The target is a SnoaL-like domain-containing protein from Pseudomonadota.

Target sequence: MSDITAAVPAAEPDHDRLLRANLERIFNERDAVVRAAALDQLYVAEPILFEPDNVVRGRAAIGAVAGALLDRFGPTFRFRPVGRAVGHHGMGSLRWEAGPEGGPIAVTGTDVAEIVDGRIGRLWVLLDPPVA

Starting nanobody, numbered sequentially along the chain rather than by an antibody scheme: QVQLQESGGGLVQAGGSLRLSCAASGRTNLIKDVGWFRQAPGKEREFVAAINWFDDSTNYADSVKGRFTISRDNAKNTVYLQMNSLKPEDTAVYYCAAEVMVGLKIEGDYWGQGTQVTVSS

Every structure and outcome here comes from computation, not from measurement.

## Candidate 1: position 101

How does changing the binder's methionine 101 to isoleucine rate for binding?

Prediction: Beneficial, most likely. The starting design has no reliable pose, whereas this one settles with Ile101, in the CDR3 loop, against target Phe73 and Ala106. A branched hydrocarbon plausibly suits that nonpolar patch. This candidate becomes the reference, the best design so far and the basis for the next change.

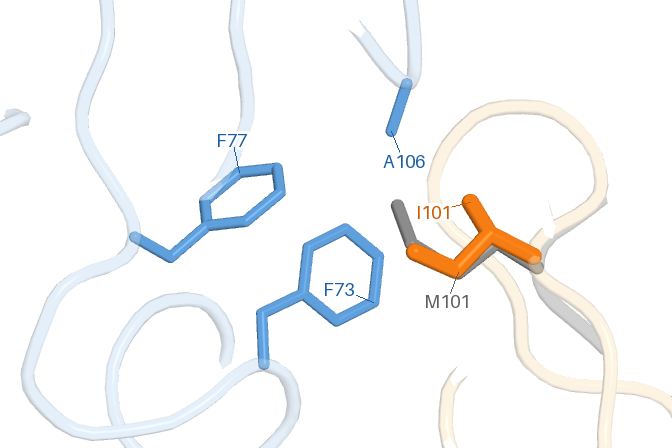
Methionine 101 to isoleucine near target Phe73, Phe77 and Ala106, with the old side chain gray, the new one orange and target residues blue. Here and below, any dashes link polar atoms that lie close in one sampled model; the text follows the consensus of the predictions, so the two can differ.

## Candidate 2: position 53

How does the binder with tryptophan 53 changed to leucine compare with the reference?

Prediction: It outperforms the reference. Neither side chain at this CDR2 position keeps a lasting contact with the target, so the contacts leave the gain unexplained. Leu53 is carried forward.

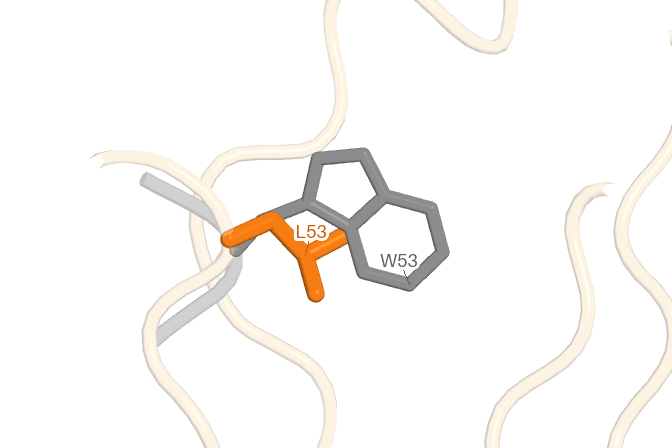
Tryptophan 53 to leucine, with no target residue close enough to draw.

## Candidate 3: position 104

What is the binding outcome of changing leucine 104 to glutamate?

Prediction: Severely impaired binding. In the reference, CDR3's Leu104 rests against target Leu69 and Leu127, and its backbone hydrogen-bonds to target Arg72. With glutamate, no dependable pose emerges. The likely cost is stripping water from a charged group to place it among hydrocarbons. Leucine stays.

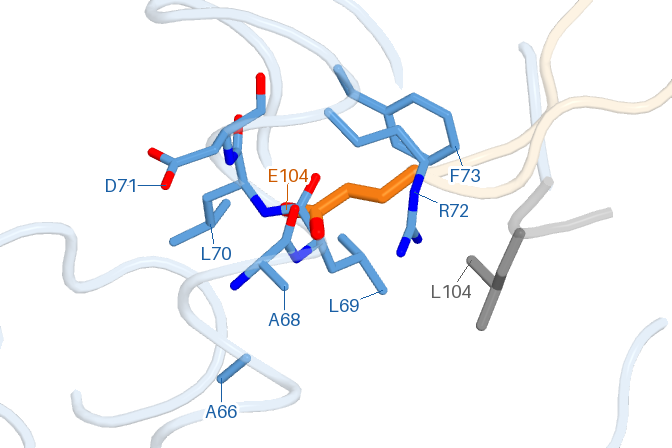
Leucine 104 to glutamate, overlaid on the reference pose near target Leu69, Arg72 and Phe73.

## Candidate 4: positions 54 and 105

Does binding survive phenylalanine 54 to tyrosine together with lysine 105 to phenylalanine?

Prediction: No, it weakens sharply, and the pose becomes uncertain. In the reference, Phe54 in CDR2 lies against target Phe77 and Pro100, while Lys105 in CDR3 forms a salt bridge with target Asp53. The changes add a hydroxyl at a nonpolar contact and remove the charge that bridge needs. Either could be responsible, and neither is kept.

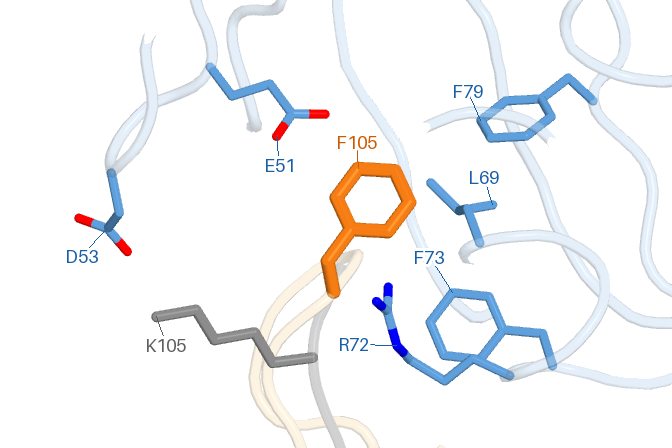
Lysine 105 to phenylalanine, overlaid on the reference pose near target Glu51, Asp53 and Arg72.

## Candidate 5: positions 27 and 101

Is arginine 27 to tyrosine, paired with isoleucine 101 to methionine, enhancing, neutral or detrimental for affinity?

Prediction: Neutral. In CDR1, Arg27 touches target Val131 and hydrogen-bonds to its backbone; tyrosine loses the bond but touches both Val131 and Ala132. Ile101 contacts only target Phe73 in this reference, while the longer methionine also reaches Phe77, Ala106 and Val107.

The effects may cancel, or both may be small. Methionine can evidently fit here, despite the uncertain starting pose. The reference stands.

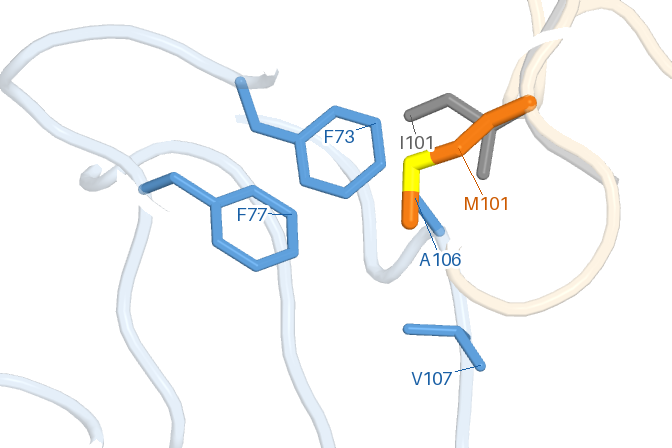
Isoleucine 101 to methionine beside target Phe73, Phe77, Ala106 and Val107.

## Candidate 6: positions 54 and 104

How should we rate phenylalanine 54 to histidine with leucine 104 to proline?

Prediction: Very harmful, most likely, with no credible pose. Histidine offers target Phe77 and Pro100 a smaller, more polar ring. Proline lacks leucine's reach toward target Leu69 and Leu127, and constrains a stretch of backbone that hydrogen-bonds to Arg72. Their separate effects are unknown, and both are dropped.

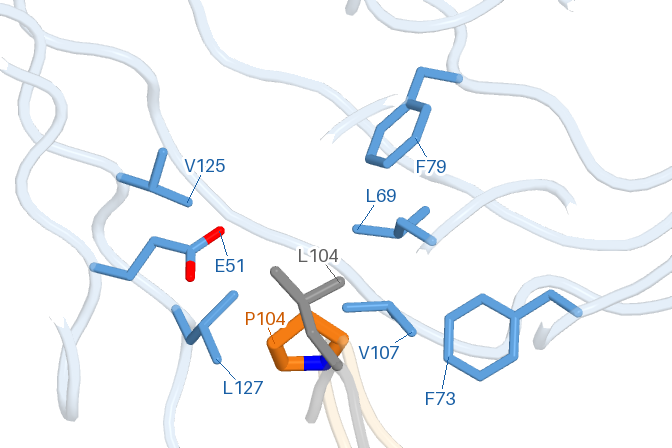
Leucine 104 to proline, overlaid on the reference pose near target Leu69, Phe79, Val107 and Leu127.

## Candidate 7: position 30

Where does leucine 30 to valine leave the binder relative to the reference?

Prediction: It comes out ahead. Leu30, in CDR1, touches target Ala106, and valine keeps that contact while adding Pro104. The shorter side chain may let the binder sit more snugly against this target loop. Val30 joins the reference.

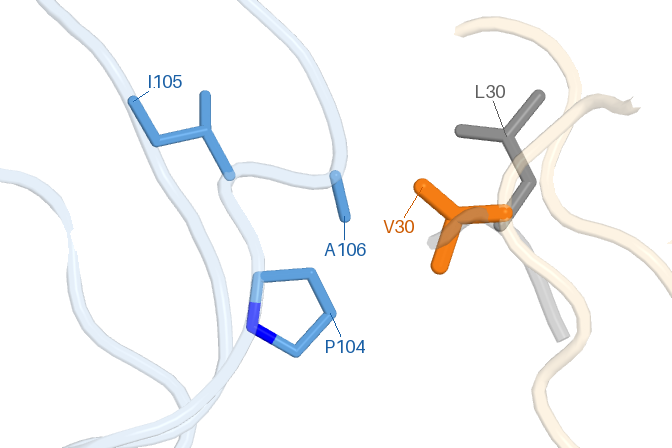
Leucine 30 to valine beside target Pro104, Ile105 and Ala106.

## Candidate 8: positions 54, 103 and 104

What happens to binding with phenylalanine 54 to lysine, glycine 103 to serine and leucine 104 to asparagine?

Prediction: Greatly impaired binding, without a trustworthy pose. In the reference, Leu104 occupies a pocket of target Leu69, Phe79, Val107 and Leu127. Gly103 just grazes target Phe73, Val107 and Leu127, and Phe54 meets Phe77 and Pro100. All three changes bring polar or charged groups to oily surfaces, a plausible shared cause. None is retained.

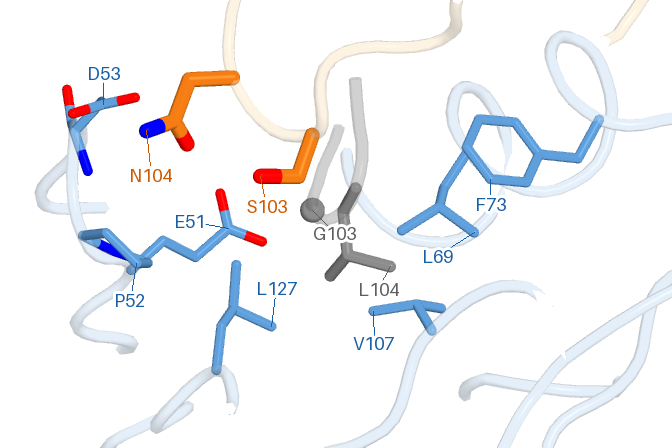
Leucine 104 to asparagine and glycine 103 to serine, overlaid on the reference pose near target Leu69, Phe73, Val107 and Leu127.

## Candidate 9: positions 33, 52 and 107

Does binding hold up under aspartate 33 to threonine, asparagine 52 to aspartate and glutamate 107 to aspartate?

Prediction: Yes, and it improves. These positions, one in each CDR, make no consistent target contact before or after. Elsewhere, the backbone of binder Phe54 gains a hydrogen bond to target Thr76, while Val30 loses touch with target Ala106. That suggests a small shift in the loops, which cannot be assigned to any one change. All three enter the reference.

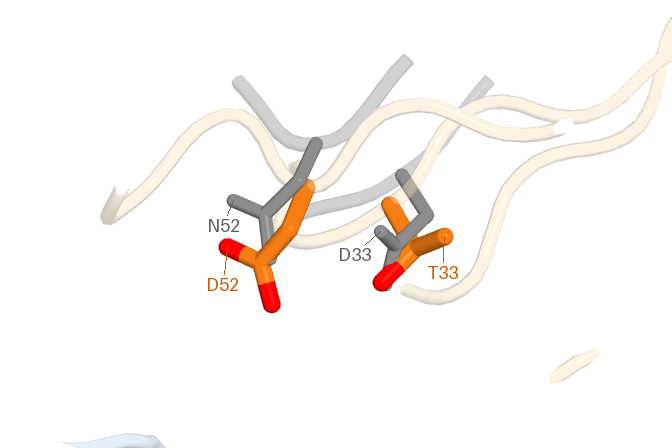
Aspartate 33 to threonine and asparagine 52 to aspartate, with no target residue within drawing range.

## Candidate 10: position 54

How would we classify the effect of phenylalanine 54 to arginine on affinity?

Prediction: Strongly detrimental. Phe54 supplies a ring against target Phe77 and Pro100, plus the backbone bond to Thr76. Arginine alone is enough to leave the pose unresolved, probably because a flexible, charged chain replaces that nonpolar ring poorly. Phenylalanine stays.

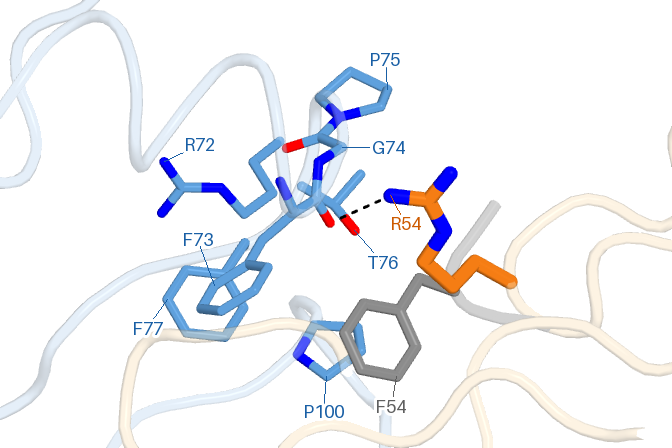
Phenylalanine 54 to arginine near target Phe73, Thr76, Phe77 and Pro100.

## Candidate 11: positions 58 and 101

What rating goes to threonine 58 to isoleucine with isoleucine 101 to valine?

Prediction: Beneficial, most likely. Position 58, in CDR2, has no regular target contact with either residue. At 101, isoleucine touches target Phe73, and the smaller valine touches both Phe73 and Ala106. A closer fit there is plausible, though an indirect effect of Ile58 could matter too. The pair is carried forward.

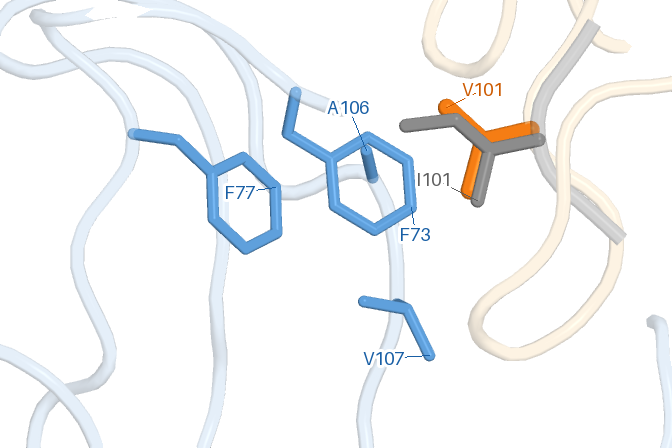
Isoleucine 101 to valine beside target Phe73, Phe77, Ala106 and Val107.

## Candidate 12: position 54

How does phenylalanine 54 to glutamine measure up to the reference?

Prediction: It falls far short. No convincing pose remains to preserve the contacts with target Thr76, Phe77 and Pro100. Glutamine is uncharged, so arginine's charge is probably not the whole story at this position; both give up the nonpolar ring. The change is discarded.

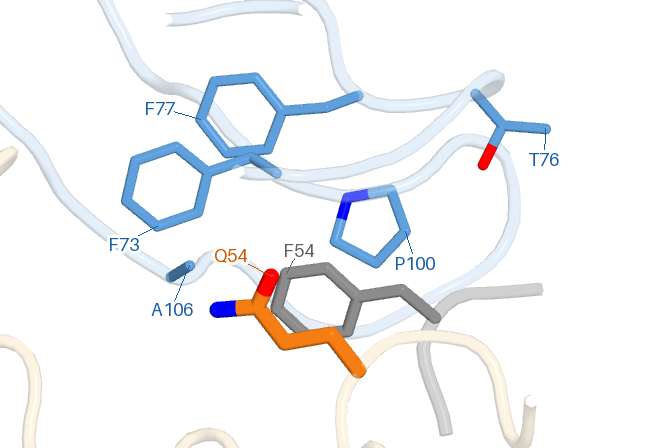
Phenylalanine 54 to glutamine near target Thr76, Phe77 and Pro100.

## Candidate 13: positions 29, 32 and 104

What outcome follows from asparagine 29 to arginine, lysine 32 to glutamine and leucine 104 to tryptophan?

Prediction: Heavily impaired binding. In CDR1, Asn29 sits against target Pro104 and hydrogen-bonds to the backbone of Ile105; arginine loses both and only brushes Pro130. Gln32 keeps lysine's contact with target Phe73, and Trp104 keeps leucine's contacts while adding target Trp96.

Binder Arg27 also leaves target Pro130, although Val30 and Phe54 gain contacts. The lost Asn29 bond or crowding by tryptophan could explain the drop, but neither is tested alone. The reference is unchanged.

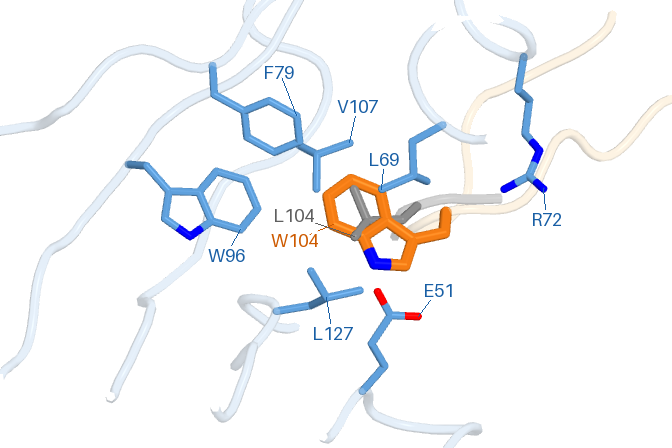
Leucine 104 to tryptophan among target Leu69, Phe79, Trp96, Val107 and Leu127.

## Candidate 14: positions 32, 55 and 106

Does binding withstand lysine 32 to leucine, aspartate 55 to asparagine and isoleucine 106 to threonine?

Prediction: No, it weakens greatly, and no reliable pose is found. In the reference, Lys32 leans on target Phe73, CDR3's Ile106 covers Arg72 and Phe73, and CDR2's Asp55 skims Pro75 and Thr76. Threonine is smaller and more polar than isoleucine, and leucine is shorter than lysine, so disturbed packing around target Phe73 is one possible cause. All three changes are set aside.

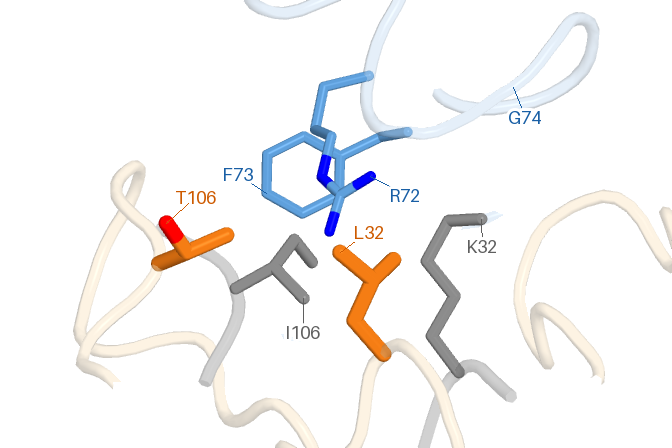
Lysine 32 to leucine and isoleucine 106 to threonine near target Arg72, Phe73 and Gly74.

## Candidate 15: position 104

Is leucine 104 to tyrosine enhancing, neutral or detrimental?

Prediction: Neutral. Tyrosine keeps the contacts with target Leu69, Phe79, Val107 and Leu127 and the backbone bond to Arg72, and extends to Glu51, Trp96 and Val125. The pocket appears to accept a larger, mostly nonpolar side chain, but the extra contacts bring no clear predicted gain. Burying the hydroxyl may offset them. Leucine remains.

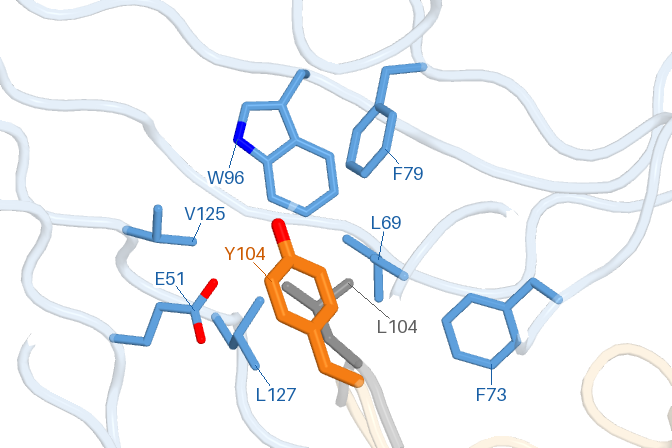
Leucine 104 to tyrosine among target Glu51, Leu69, Phe79, Trp96, Val125 and Leu127.

## Candidate 16: positions 27, 54 and 101

How do arginine 27 to leucine, phenylalanine 54 to leucine and valine 101 to leucine rate together?

Prediction: Very harmful, most likely. Leu27 loses arginine's contact with target Pro130. Leu54 keeps target Pro100 and gains Ala106, but gives up Phe77 and the bond to Thr76. Leu101 touches target Phe73 but no longer Ala106.

Binder Asn29 also abandons target Pro104 and Ile105 for a hydrogen bond to the backbone of Val131, while Val30 reaches Pro130 and Leu104 reaches Trp96. The rearrangement suggests that shape matters as well as oiliness, without singling out one change. None is adopted.

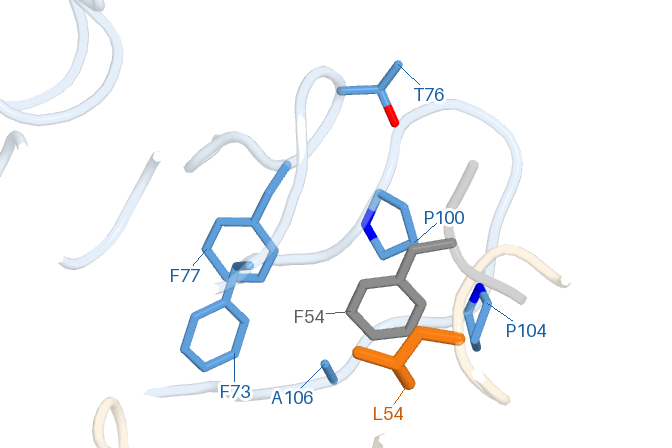
Phenylalanine 54 to leucine near target Thr76, Phe77, Pro100 and Ala106.

## Candidate 17: position 54

How does phenylalanine 54 to lysine, on its own, compare with the reference?

Prediction: It falls far below the reference and has no dependable pose. Like arginine and glutamine, lysine presumably cannot replace the flat face that phenylalanine presents to target Phe77 and Pro100. Phe54 stays.

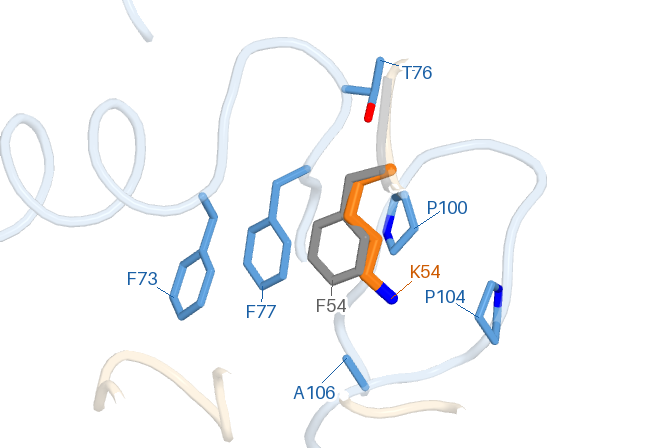
Phenylalanine 54 to lysine, overlaid on the reference pose near target Thr76, Phe77 and Pro100.

## What the predictions favor

Candidate 11 is the best design overall, with a confidently modelled interface and far better predicted binding than the start. It carries Val30, Thr33, Asp52, Leu53, Ile58, Val101 and Asp107.

Final sequence: QVQLQESGGGLVQAGGSLRLSCAASGRTNVIKTVGWFRQAPGKEREFVAAIDLFDDSINYADSVKGRFTISRDNAKNTVYLQMNSLKPEDTAVYYCAAEVVVGLKIDGDYWGQGTQVTVSS

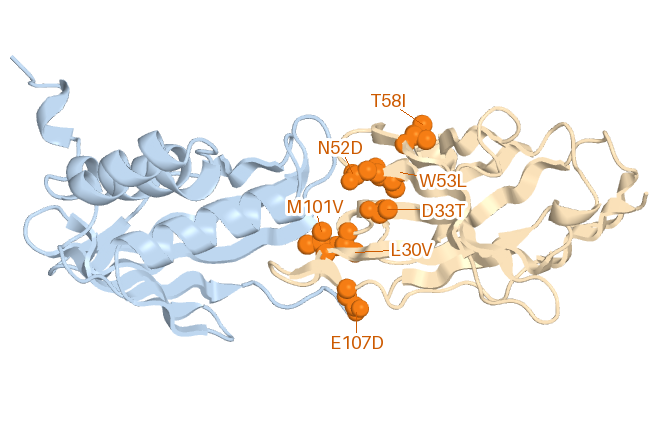
The final complex, with the target pale blue, the binder pale orange and side chains that differ from the start as orange spheres.

The predictions favor two nonpolar anchors on the binder. Position 54 prefers phenylalanine against target Phe77 and Pro100, with its backbone bonded to Thr76; every candidate replacing it fares far worse. Position 104 suits leucine, or about equally tyrosine, in the pocket of target Leu69, Phe79, Val107 and Leu127, with its backbone bonded to Arg72.

Around them, the favored design surrounds target Phe73 with Lys32, Ile106 and a nonpolar residue at 101, here valine. It also keeps Lys105's positive charge at target Asp53, Asn29's hydrogen bond to the Ile105 backbone, and Arg27 against Pro130. Support for Arg27, Asn29, Lys32, Lys105 and Ile106 is less direct, since each changes only alongside other residues.

The predictions argue against charged or strongly polar side chains at either anchor, and against adding bulk just to gain contacts. Loop positions with no lasting target contact are worth exploring, since several predicted gains arise there.